Student: One arginine on this target, a nitroreductase from Oscillospiraceae, meets both an aspartate and a tryptophan of a 66-residue minibinder. What surrounds it?

The target is: MDVIGAMKARRSVRSYLPRKVEQEKLNAVLEAVRLTPSRHNDQNIRVIVVRDSALKQQIRQQAETQPMVEEADVLLVFCATDRTDFVMPCGQYGYVVDMSLATGFALLEAAEQGLDTCIICAFREDAVKDLLHVPASARVVSMVALGYGADNSPRKKKRIWKKSSAMTGFKGGNKNGSFR

The starting binder is: MSELRRRALELMAEPDSVAVVSPSAEGGLDIYVVTASGRRVEVNDPPPPDDPEWLEMARRLAEARR

Predicted structure:
């Protein structure tokens, strides 16, 4: 599938089957993380890959997060290992930008592999770090539930771009905002 | 791929596994440690970056899961 196809196919899936994610597909998702752009070509990403059901259950409960954390076969925990105090000239923390790109690439590659995902940003970081023994100097920026979804997960409607009356007069023909 | 790397990939597929990985500057993944069913494999081919905090994290995670 093409990149836009993967973006259209990807949705936040919150209910999962007990089916195992094949290692080859997991490896493809992790390769997409490796291909993520970063400042100064820094490789400051660590991913904790959790299949263990008891540990996922503890994370769901103690980090006060959602059921898909324990239901999906794999939980990906995205950690920034250093430079978490670096502020870019634009005033934003660089690690947040880098880790958000890595998370997004993982979501898109999962869709290409026929897997379902949900990004998780609402969690108690201190609980995740305690359970996984993450170093004090590191940050947990996001988690991703990764697995085979149940088909009853709700889909979000996408916003459409505003149509212009002038567009009907000039006949651009493209409603998705593809520029030309 | 080395025998240790092959064993690590096999353990990552186990239902009770936990793994710590990072992207490799040389391509592919650096696998620090994989634990499953009370077993641990540290991969050393190619050697992971010298990252003692994350190696210690991985050892403590393995101990807590025994």
């Amino acid at each position: 599938m093409d990149v836009i196809g993967a973006m259209k196919a990807r949705r936040s899936v919150r209910s999962y089957l007990p089916r195992k994610v094949e290692q080859e597909k997991l490896n493809a998702v992790l390769e997409a993380v490796r291909l993520t752009p970063s400042r100064h070509n820094d490789q400051n990403i660590r991913v904790i890959v959790v299949r263990d059901s008891a540990l996922k259950q503890q994370i769901r409960q103690q980090a006060e997060t959602q059921p898909m954390v324990e239901e999906a076969d794999v939980l990906l925990v995205f950690c920034a290992t250093d430079r978490t105090d670096f502020v870019m000239p634009c005033g934003q923390y660089g690690y947040v930008v880098d880790m958000s790109l890595a998370t997004g690439f993982a979501l898109l590659e999962a869709a290409e592999q026929g897997l379902d995902t949900c990004i998780i940003c609402a969690f108690r970081e201190d609980a995740v770090k305690d359970l996984l023994h993450v170093p004090a100097s590191a940050r947990v920026v996001s988690m991703v539930a990764l697995g085979y979804g149940a088909d009853n997960s709700p889909r979000k409607k996408k916003r459409i771009w505003k149509k212009s009356s002038a567009m009907t007069g000039f006949k651009g023909g493209n409603k998705n905002g593809s520029f030309r | 791929m080395s025998e240790l790397r092959r064993r690590a990939l096999e353990l990552m597929a186990e239902p009770d596994s936990v793994a710590v990985v990072s992207p490799s500057a040389e391509g592919g993944l650096d696998i620090y440690v994989v634990t499953a069913s009370g077993r641990r494999v540290e991969v050393n081919d190619p050697p992971p970056p010298d990252d003692p905090e994350w190696l210690e994290m991985a050892r403590r995670l393995a101990e807590a899961r025994r």

Tutor: That is target R46, which forms a salt bridge with binder D51 and lies against W54. The binder's first strand pairs with the backbone of target V47 and V49, while its second helix covers target I48 and the stretch from L132 to P135. All structures and binding effects here are computed, not measured.

Student: What does E14P+D16E do to the binder?

Tutor: It scores below the start. E16 gains hydrogen bonds to target R51 and S53 but brings its charge near target D52, and binder V18 loses target V50. Repulsion or a proline-stiffened loop may outweigh the gains.

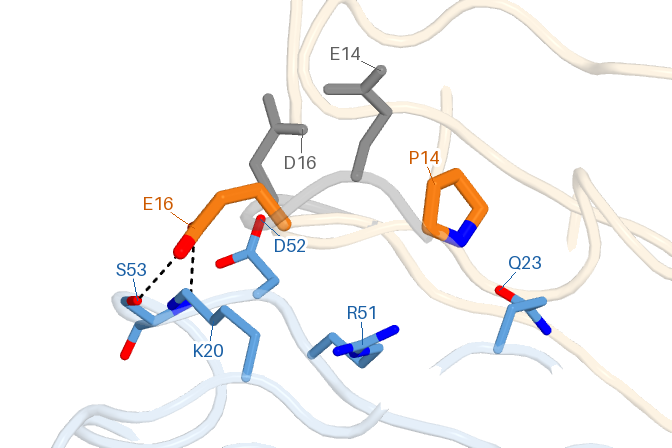
E14P+D16E near target Q23, R51, D52 and S53, with old side chains gray, new ones orange and target residues blue. These views use one predicted model apiece and draw its polar contacts as dashes; only those that persist from model to model count as bonds in the text.

Student: And P23Q+S24W?

Tutor: Predicted affinity is far lower. Binder P23 originally rests on target R34 and I45, while S24 has no lasting partner. The mutant cannot be placed reliably, perhaps because it lacks the proline's compact, rigid ring.

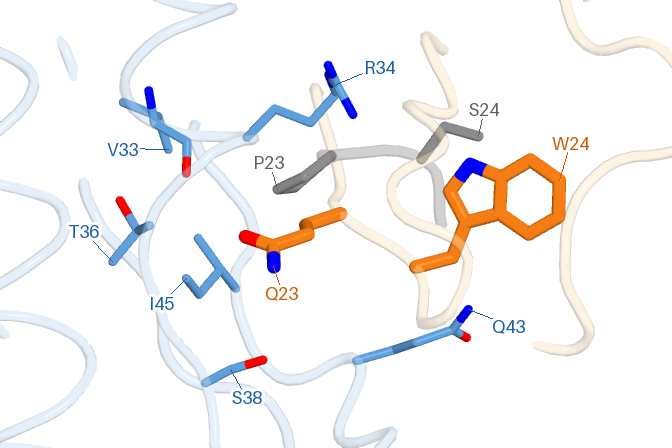
P23Q+S24W beside target R34, Q43 and I45.

Student: What about L9H+S24W?

Tutor: This scores below the start, despite added contacts. H9 hydrogen-bonds to target N27, which leucine only grazes, and W24 reaches target Q43. The contacts don't explain the decline.

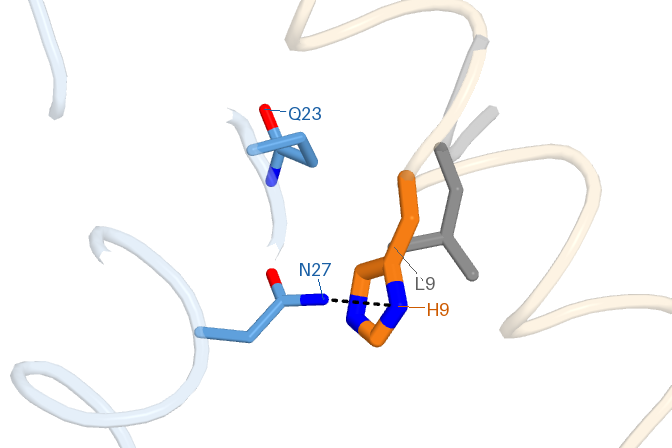
L9H with target Q23 and N27.

Student: How does S17K+V21W+D51K fare?

Tutor: It falls far below the start, with no dependable binding position. Binder S17 and V21 originally bond to the target's backbone, and V21 also touches target L30. Tryptophan may crowd that pairing, and K51 would put a positive charge opposite target R46.

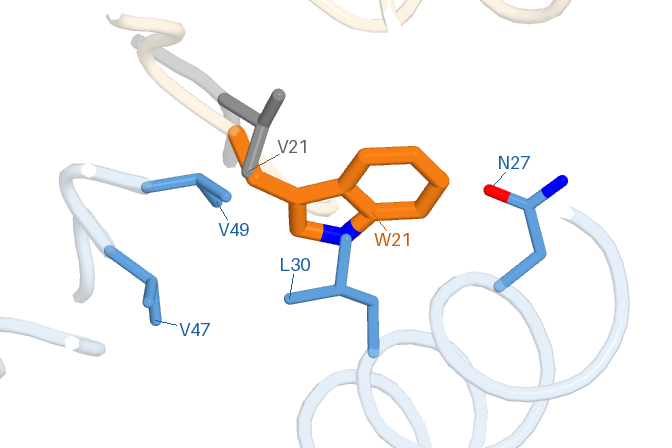
V21W among target N27, L30, V47 and V49.

Student: And A19F+P23Q?

Tutor: Predicted affinity is much lower, and the docking is uncertain. Binder A19 pairs with target V49 through its backbone, where a bulky ring may not fit. Both mutants containing P23Q do very badly, though neither isolates it.

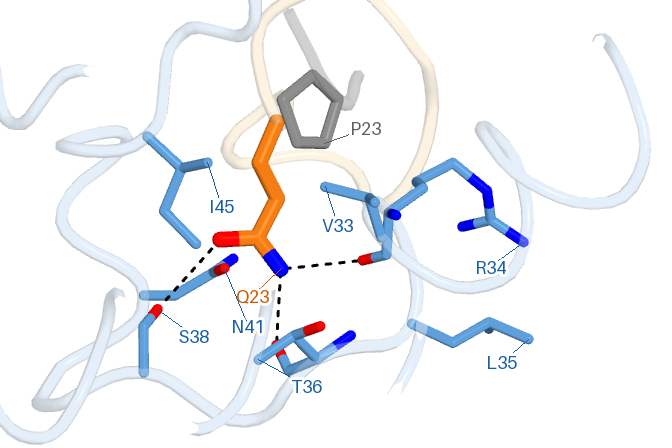
P23Q near target R34, T36 and I45.

Student: What happens with E14W+A19G?

Tutor: It scores far below the start. Binder E14 originally just brushes target R51. Glycine could still bond to target V49, but its flexibility may loosen the strand. The model is too unsure to show new contacts.

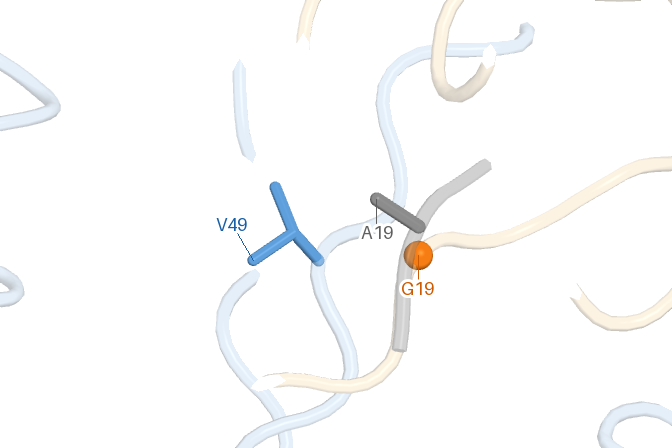
A19G opposite target V49.

Student: And D16L+A25M+E53R?

Tutor: Far lower predicted affinity, with no settled arrangement. Binder D16 and A25 start with marginal contacts, whereas E53 lies on target P135 and hydrogen-bonds to S137. Losing that anchor is one possible cause.

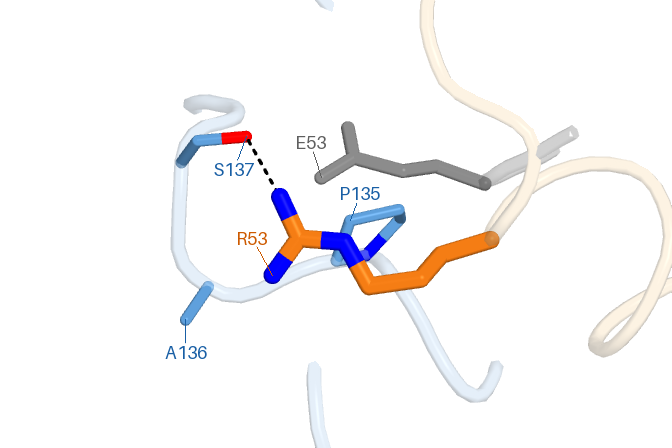
E53R beside target P135, A136 and S137.

Student: What of A13Q+G28W?

Tutor: That lands far below the start, and its placement is unresolved. Binder A13 skims target Q23 and R51, and G28 skims R34. Larger side chains may lack room there or distort the binder.

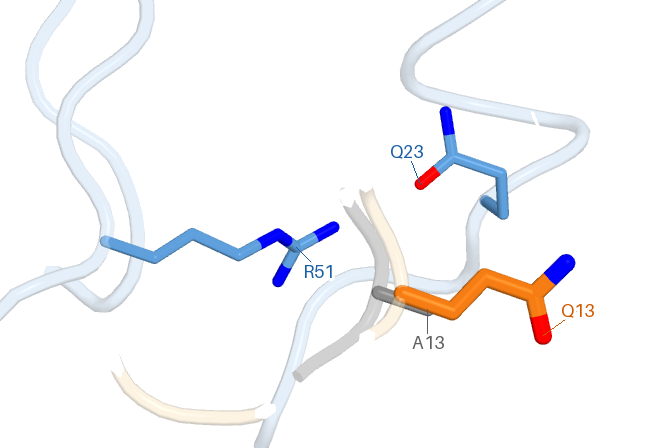
A13Q with target Q23 and R51.

Student: How about D51S+L61E?

Tutor: Predicted affinity is far lower, with no trustworthy complex. D51S removes the charge that pairs with target R46, and L61E puts an acid where leucine leans on target H133. Either could be costly.

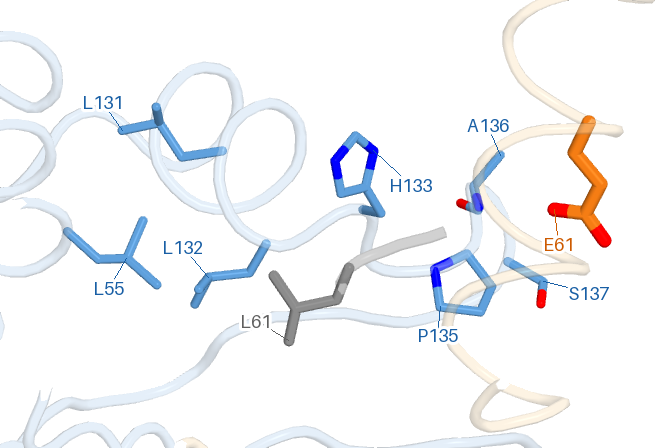
L61E, overlaid on the earlier design's pose, near target L55, L132 and H133.

Student: And S22G+S37D?

Tutor: It scores above the start and becomes the best design so far. Binder position 22 eases away from target R46, while 37 has no steady contact before or after. Elsewhere, binder L9 settles on target N27 and D16 on D52, despite their like charges, and L29 leaves target L30. Glycine may let the strand reseat, but neither swap is tested alone.

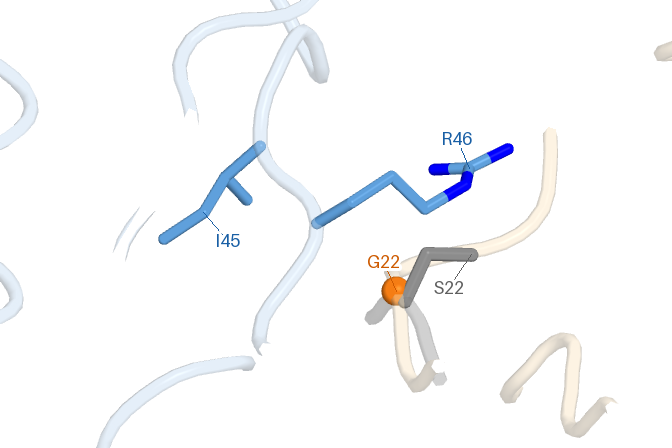
S22G next to target I45 and R46.

Student: From there, what does G22S+L61S do?

Tutor: It scores far below the best design so far and has no reliable placement. The start docks with S22, so suspicion falls mainly on losing leucine against target H133. Both polar replacements of L61 accompany large drops, suggesting a need for a hydrophobic side chain.

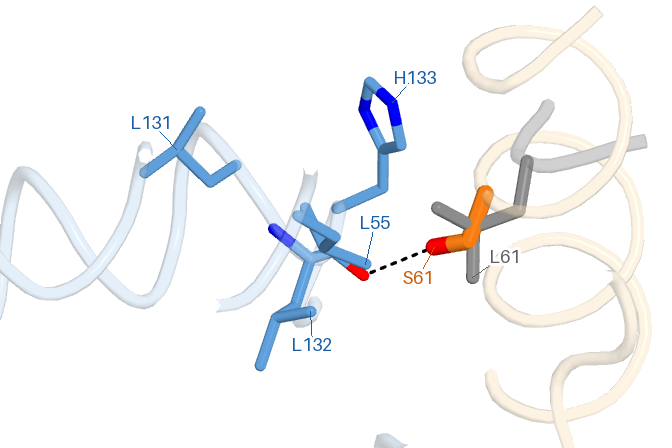
L61S facing target L55, L131, L132 and H133.

Student: And L29E+R60A?

Tutor: Predicted affinity is higher, so both swaps carry forward. Yet each gives up contact: E29 hardly reaches target R34, where leucine was resting, and A60 loses arginine's hydrogen bond to target H133. Binder M12 gains target L26, and P23 gains a backbone hydrogen bond to R46, so the benefit may be indirect.

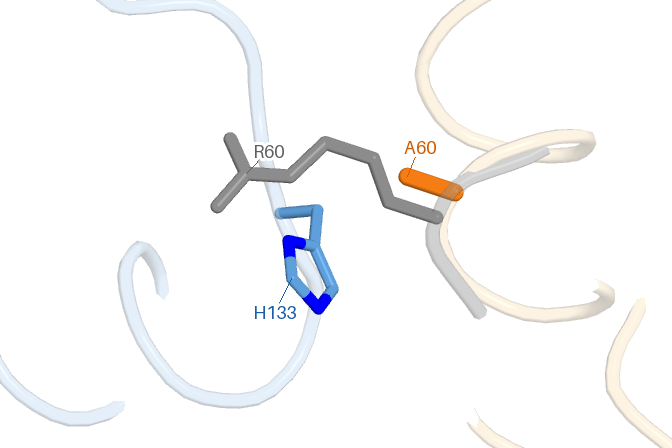
R60A beside target H133.

Student: What about A25G+E29L?

Tutor: This scores below the best design so far. L29 returns to target R34, and G25 grazes Q43. Glutamate may suit the positive surroundings of R34 better, or glycine may slacken the strand.

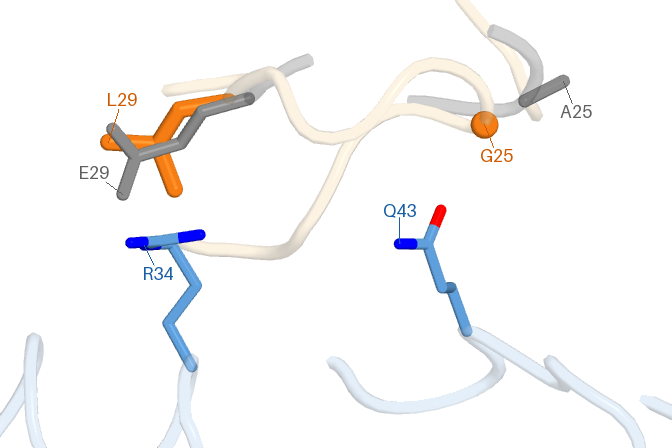
A25G+E29L with target R34 and Q43.

Student: And R5E+A60R?

Tutor: Predicted affinity is lower. R60 recovers its hydrogen bond and packing with target H133, while binder position 5 has no stable target contact either way. Those contacts don't account for the loss; the charge reversal might unsettle the binder's first helix.

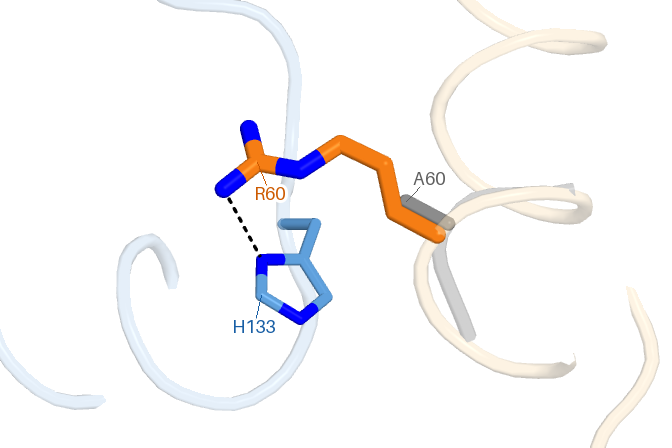
A60R with target H133.

Student: How does M12V+E29V+D50G compare?

Tutor: It scores far below the best design so far. Binder M12 lies against target Q23 and L26 and has a backbone hydrogen bond to R51, whereas V12 meets only V49. Neither V29 nor G50 holds the target, and binder D16 loses its bond to target S53. Valine's shorter reach and poorer fit in helices may contribute.

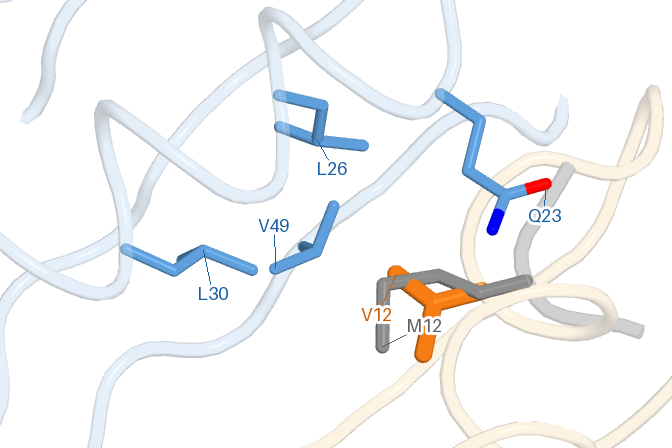
M12V among target Q23, L26, L30 and V49.

Student: And A25R+D30N+A60R?

Tutor: Predicted affinity is higher, and these swaps are kept. R60 again bonds to target H133, R25 finds no steady partner, and N30 gives up a salt bridge to target R46. Binder W54 gains a hydrogen bond to target T81. Since A60R also appears in a losing mutant, and R60A in a winning one, the credit belongs to the combination.

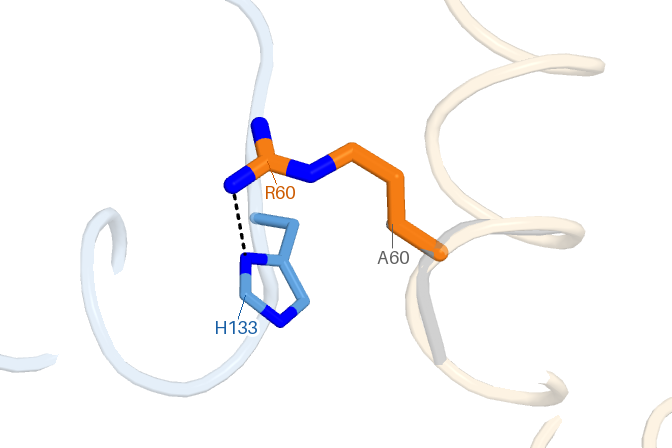
A60R next to target H133.

Student: Which design is best overall?

Tutor: That last one, which scores far above the start and has a confidently modelled interface. It carries S22G+A25R+L29E+D30N+S37D.

Its sequence is: MSELRRRALELMAEPDSVAVVGPSREGGENIYVVTADGRRVEVNDPPPPDDPEWLEMARRLAEARR

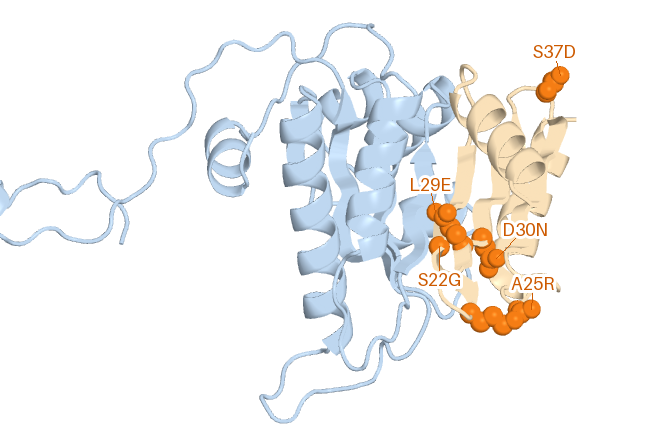
The final complex, with the target pale blue, the binder pale orange and side chains changed from the start as orange spheres.

Student: So what does this target want from a binder?

Tutor: The predictions favor a strand paired with the target's backbone, with binder S17, A19 and V21 bonding along target D52, R51, V49 and V47, and P23 resting on Q43 and I45. Hydrophobic side chains flank it. On one side, binder M12 reaches target L26, L30 and V49. On the other, W54, M57 and L61 cover target I48 and L132 through P135. Polar partners complete the site: binder D51 for target R46, E53 for S137, R65 for D52 and, less essentially, R60 for H133.

They also favor the combinations bringing in G22 and E29, although both residues touch the target less. They disfavor mutants that put bulk at binder 19 or 21, put glycine at 19, replace P23, shorten M12, make L61 polar, or remove the acids at 51 and 53. Each warning rests on swaps made together, so the safest reading is to preserve that core and vary its edges.